# Fitting an antibody to a monooxygenase surface

How can a binder cover greasy side chains while also satisfying the charged groups and exposed backbone beside them? This site on an antibiotic biosynthesis monooxygenase from Pseudomonadota poses that problem, with a helix running into a glutamate-rich loop next to a strand.

Target: MIAVIATITLREHSRDAFLQRMKQLVPLVLEEEGCIEYGPYIDIDAPAGKFDQDANSVIMIERWESEAHLQAHSVAAHMQAYRQDVACWVVSVSLRVLEQA

Starting antibody Fv: VH: QVQLVQSGAEVKKPGSSVKVSCKASGGTISRYPVSWVRQAPGQGLEWMGWILPVYDFENYAQKFQGRVIITADESSNTAYMELNSLKSEDTAVYYCAKNEYNDYSSSSSSSPRRTYIWGQGTMVTVSS VL: DIVLTQTPLSLPVSLGDQASISCRSSQSAELSDGVNYLHWYLQKPGQSPKLLIYKASNRASGVPDRFSGSGSGTDFTLKISRVEAEDLGVYFCSQLTESYQITFGAGTKLELK

All structures here are computed, so every effect on binding is a prediction rather than a measurement. Antibody residues are labelled heavy or light and numbered sequentially along each chain. Each variant makes one substitution in the working design, the best so far.

## Heavy p.Phe57Trp

Problem: Heavy Phe57, in CDR-H2, rests against target Lys23. What happens with tryptophan?

Solution: The variant is far more likely to bind, by the model, and becomes the working design. Trp57 contacts target Met22, Lys23 and Val26, while heavy Leu52 and Tyr55 withdraw from Val26. The larger ring probably covers more of the helix's nonpolar surface.

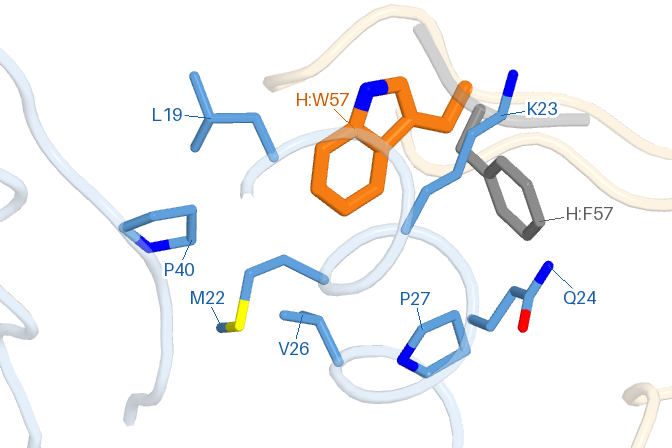
Heavy p.Phe57Trp near target Met22, Lys23 and Val26, with the old side chain gray, the new one orange and target residues blue. In every panel, a dashed line is a polar contact in that particular model; some don't hold up in repeat predictions, and the text doesn't count them.

## Light p.Leu96Gln

Problem: Light Leu96, in CDR-L3, lies against target Glu31. How does polar glutamine fare?

Solution: Binding becomes far less likely, by the model, so leucine stays. No reliable placement emerges for the complex. Leucine may provide a close fit against the glutamate that a flexible amide cannot reproduce.

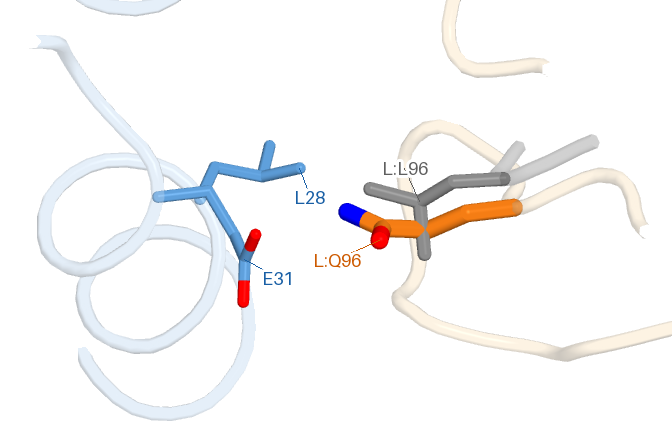
Light p.Leu96Gln beside target Leu28 and Glu31.

## Heavy p.Tyr55Phe

Problem: Heavy Tyr55, in CDR-H2, covers target Gly39 and Pro40 and hydrogen-bonds to the Pro40 backbone. Does removing its hydroxyl matter?

Solution: The predicted likelihood of binding hardly moves, and tyrosine stays. Phe55 touches target Gly39, Pro40 and Tyr41 without the hydrogen bond, which thus seems dispensable. Shifts elsewhere may offset each other: heavy Arg31 loses its salt bridge to target Glu37, while heavy Tyr104 bonds to target Arg63.

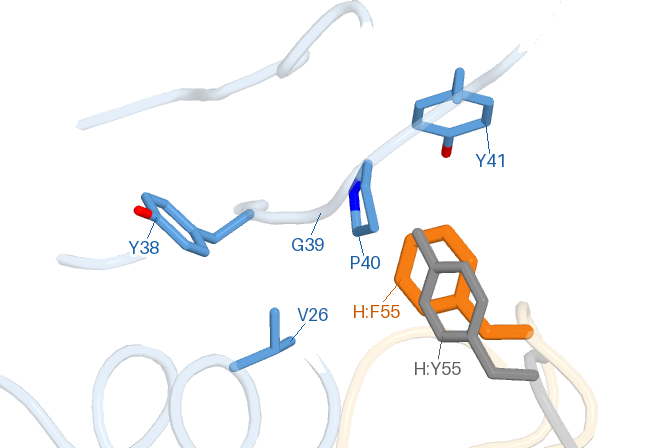
Heavy p.Tyr55Phe near target Gly39, Pro40 and Tyr41.

## Heavy p.Pro33Arg

Problem: Heavy Pro33, in CDR-H1, only grazes target Pro27 and Leu30. What does a long, charged arginine do here?

Solution: By the model, this variant is far less likely to bind, and it is dropped. Its position on the target is too uncertain to assign contacts. Arginine may crowd a nonpolar spot, or the loop may need proline's rigidity.

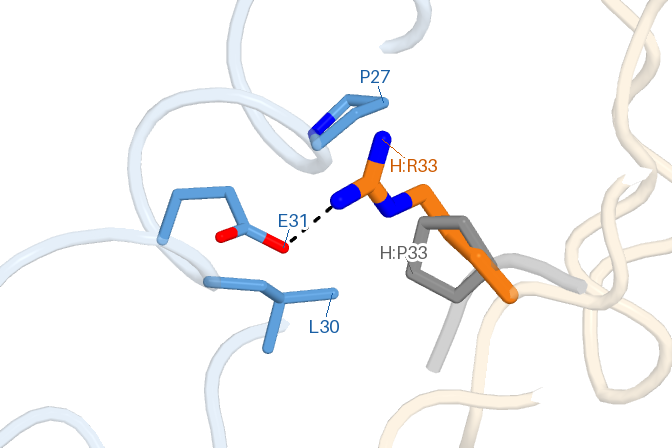
Heavy p.Pro33Arg near target Pro27, Leu30 and Glu31.

## Heavy p.Tyr55Met

Problem: Heavy Tyr55 still meets target Gly39 and Pro40, bonding to the latter's backbone. What follows if methionine replaces the ring?

Solution: The model finds binding about equally likely, leaving the working design unchanged. Met55 touches only Pro40. Together with the phenylalanine variant, this suggests that nonpolar cover for Pro40 is enough.

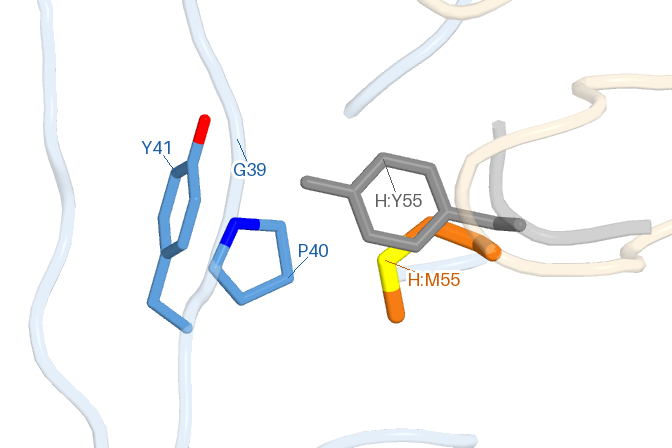
Heavy p.Tyr55Met beside target Gly39, Pro40 and Tyr41.

## Heavy p.Tyr32Arg

Problem: Heavy Tyr32, in CDR-H1, leans on target Leu30 and hydrogen-bonds to the backbone of target Ile36. How does arginine compare?

Solution: Arginine makes the antibody more likely to bind, by the model, and is carried forward. It keeps the Leu30 contact and bonds to the backbone of target Leu30, Cys35 and Ile36, although heavy Leu52 loses hold of Leu30. Its guanidinium group can donate hydrogen bonds in several directions, which plausibly suits the exposed carbonyls where the helix ends.

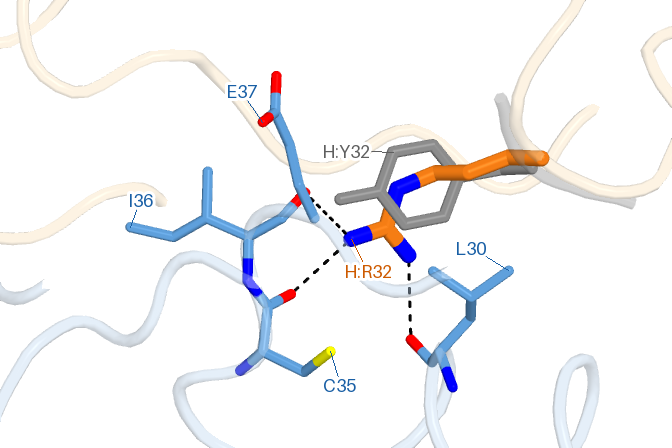
Heavy p.Tyr32Arg near target Leu30, Cys35 and Ile36.

## Heavy p.Leu52Asn

Problem: Heavy Leu52, in CDR-H2, now just brushes target Val26 and Leu30. What is the effect of asparagine?

Solution: The modelled chance of binding falls sharply, and leucine is retained. Asn52 brushes the same residues, so contacts do not explain the drop. A polar amide may be costly in these greasy surroundings.

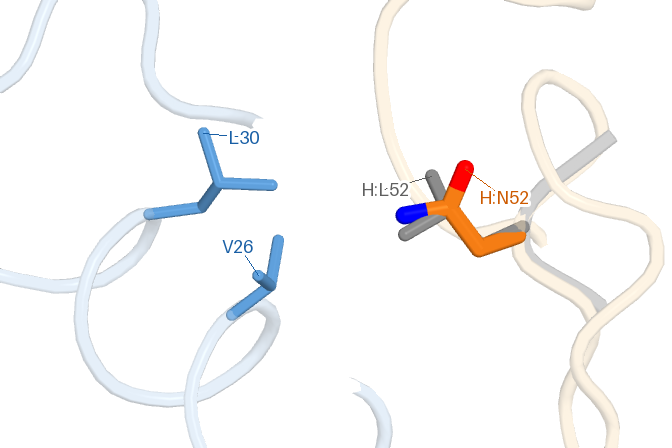
Heavy p.Leu52Asn beside target Val26 and Leu30.

## Light p.Tyr100Asn

Problem: Light Tyr100, in CDR-L3, lies against target Pro27 and Glu31 and hydrogen-bonds to Glu31. How does the smaller asparagine perform?

Solution: This variant is less likely to bind, by the model, and is set aside. Asn100 touches target Pro27 and Leu28 and bonds to the backbone of target Gln24, but no longer reaches Glu31. The new bond apparently cannot replace tyrosine's ring and its link to the glutamate.

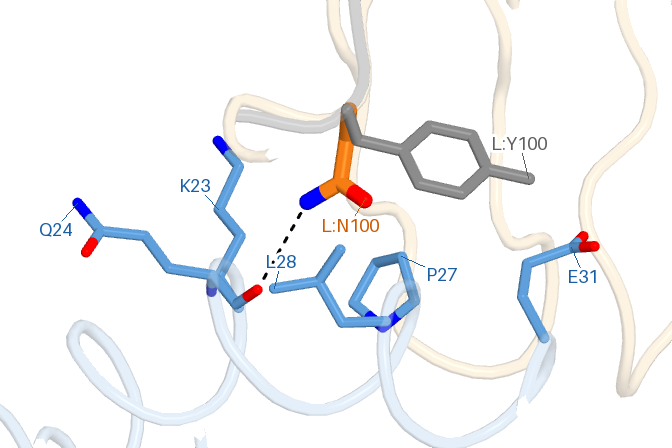
Light p.Tyr100Asn near target Gln24, Pro27, Leu28 and Glu31.

## Heavy p.Trp57Tyr

Problem: Heavy Trp57 spans target Met22, Lys23 and Val26. What changes with another aromatic residue, tyrosine?

Solution: The model rates binding as far less likely, so tryptophan remains. Tyr57 touches only Lys23, like the original phenylalanine, and heavy Leu52 returns to Val26. A single ring seems too small for this patch.

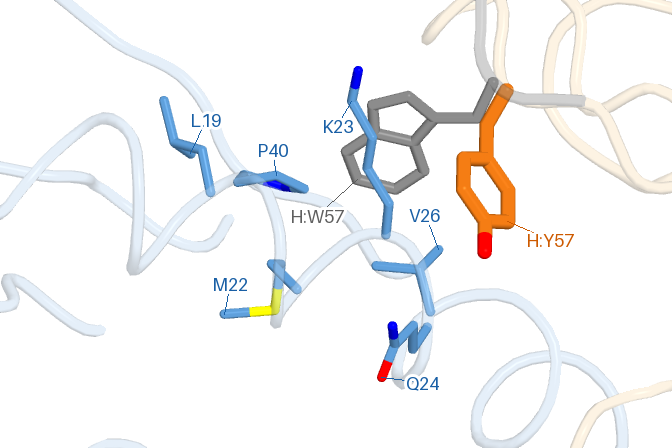
Heavy p.Trp57Tyr near target Met22, Lys23 and Val26.

## Light p.Ser32Gln

Problem: Light Ser32, in CDR-L1, touches target Ala77 and hydrogen-bonds to the backbone of target Ala77 and His78. What does glutamine bring?

Solution: The variant is about as likely to bind, by the model, and serine stays. Gln32 keeps the Ala77 contact but neither hydrogen bond, suggesting that those bonds contribute little.

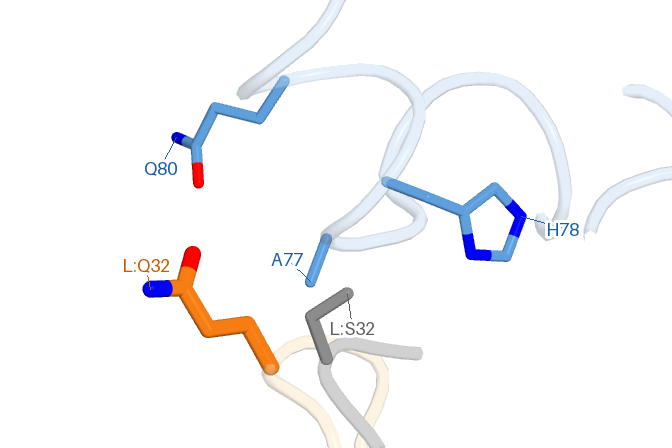
Light p.Ser32Gln beside target Ala77 and His78.

## Heavy p.Tyr101Lys

Problem: Heavy Tyr101, in CDR-H3, contacts target Ile36 and Glu65, hydrogen-bonding to Glu65 and the backbone of target Gly34. How does lysine fare in this acidic area?

Solution: Binding is far less likely, by the model, and tyrosine is kept. Lys101 bonds only to the backbone of target Glu32, and heavy Asp103 loses its salt bridge to target Arg63. Positive charge seems a poor exchange for a rigid ring with a well-placed hydroxyl.

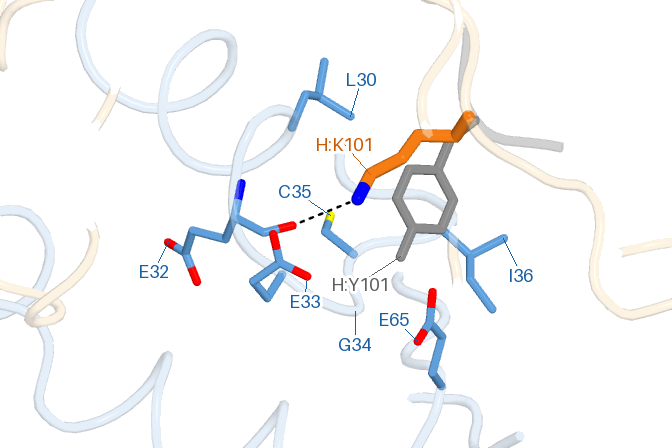
Heavy p.Tyr101Lys near target Glu32, Gly34, Ile36 and Glu65.

## Light p.Asp33Thr

Problem: Light Asp33, in CDR-L1, sits against target His78. What happens with neutral threonine?

Solution: The model judges this variant more likely to bind, and it becomes the working design. Thr33 makes no lasting target contact, light Ser32 loses its earlier contacts with target Ala77 and His78, and heavy Leu52 regains target Leu30. These changes do not clearly explain the gain, though removing a negative charge near an acidic target may help.

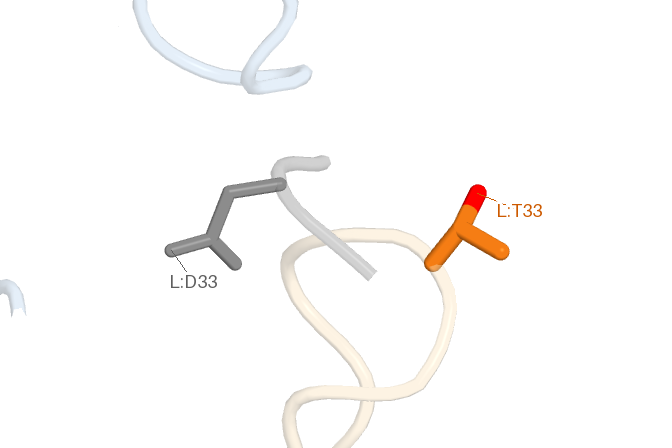
Light p.Asp33Thr, with the old binder laid onto the new pose and no target residue close enough to draw.

## Heavy p.Arg114Lys

Problem: Heavy Arg114, in CDR-H3, rests on target Glu31, bonds to the backbone of target Leu30, Glu31 and Glu32, and forms a salt bridge with target Glu33. How does lysine compare?

Solution: The predicted chance of binding is essentially unchanged, so arginine stays. Lys114 keeps the Glu31 and Glu32 interactions but loses the Leu30 bond and the salt bridge. A positive donor facing the backbone may be all that is needed.

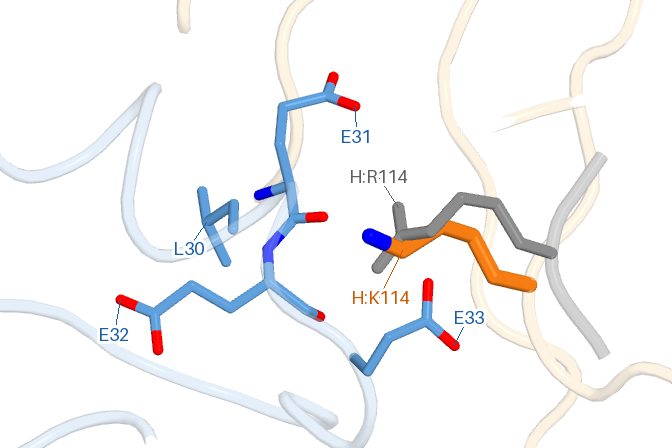
Heavy p.Arg114Lys near target Leu30, Glu31, Glu32 and Glu33.

## Light p.Leu96Val

Problem: Light Leu96 still lies against target Glu31. What follows from shortening it to valine?

Solution: Valine leaves the antibody far less likely to bind, by the model, and is not adopted. It misses Glu31 and only skims target Leu28. Since glutamine also fares poorly, the position seems to need both leucine's reach and its nonpolar character.

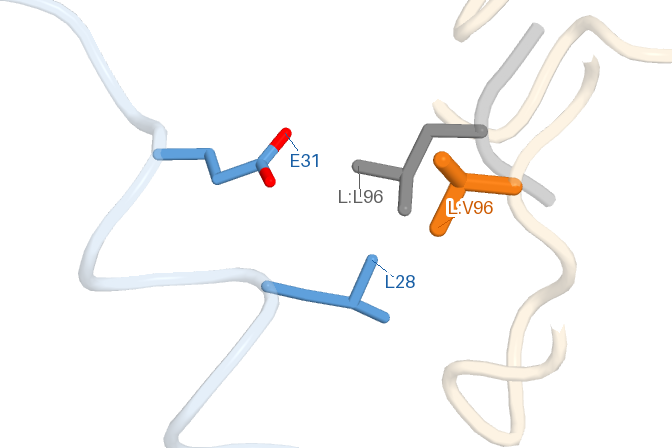
Light p.Leu96Val beside target Leu28 and Glu31.

## What this target wants from a binder

The best design combines heavy p.Phe57Trp, heavy p.Tyr32Arg and light p.Asp33Thr. By the model, it is far more likely to bind than the starting antibody, and its interface is predicted with confidence.

Final design: VH: QVQLVQSGAEVKKPGSSVKVSCKASGGTISRRPVSWVRQAPGQGLEWMGWILPVYDWENYAQKFQGRVIITADESSNTAYMELNSLKSEDTAVYYCAKNEYNDYSSSSSSSPRRTYIWGQGTMVTVSS VL: DIVLTQTPLSLPVSLGDQASISCRSSQSAELSTGVNYLHWYLQKPGQSPKLLIYKASNRASGVPDRFSGSGSGTDFTLKISRVEAEDLGVYFCSQLTESYQITFGAGTKLELK

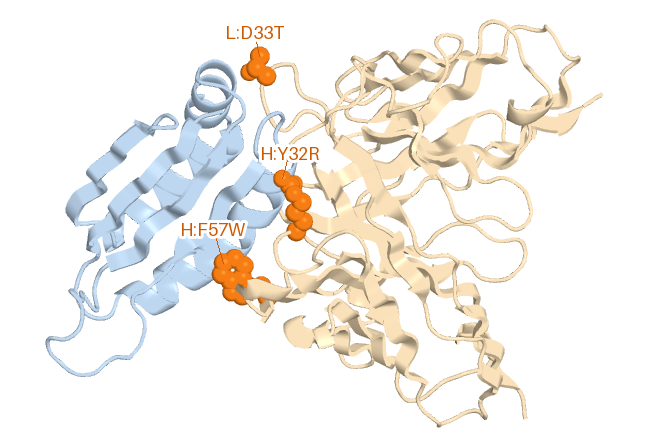
The whole final complex, with the target pale blue, the binder pale orange and side chains that differ from the start as orange spheres.

Along the target helix, the predictions favor nonpolar cover: a large tryptophan at heavy 57 over Met22, Lys23 and Val26, with heavy Pro33 and Leu52 near Pro27 and Leu30. Around target Glu31, they favor light Leu96 for fit and light Tyr100 for its ring and hydroxyl. Heavy Asn99 and Tyr116 also bond to Glu31, but remain untested.

For the target backbone from Leu30 to Ile36, the predictions favor positive hydrogen-bond donors: arginine at heavy 32, and arginine or lysine at heavy 114. Heavy 101 does better with tyrosine reaching target Gly34 and Glu65. Heavy 55 and light 32 tolerate the alternatives tried, while light 33 prefers threonine to aspartate.

The changes to avoid, by the model, are smaller rings at heavy 57, asparagine at heavy 52 or light 100, a shorter or polar residue at light 96, and positive charge at heavy 33 or 101.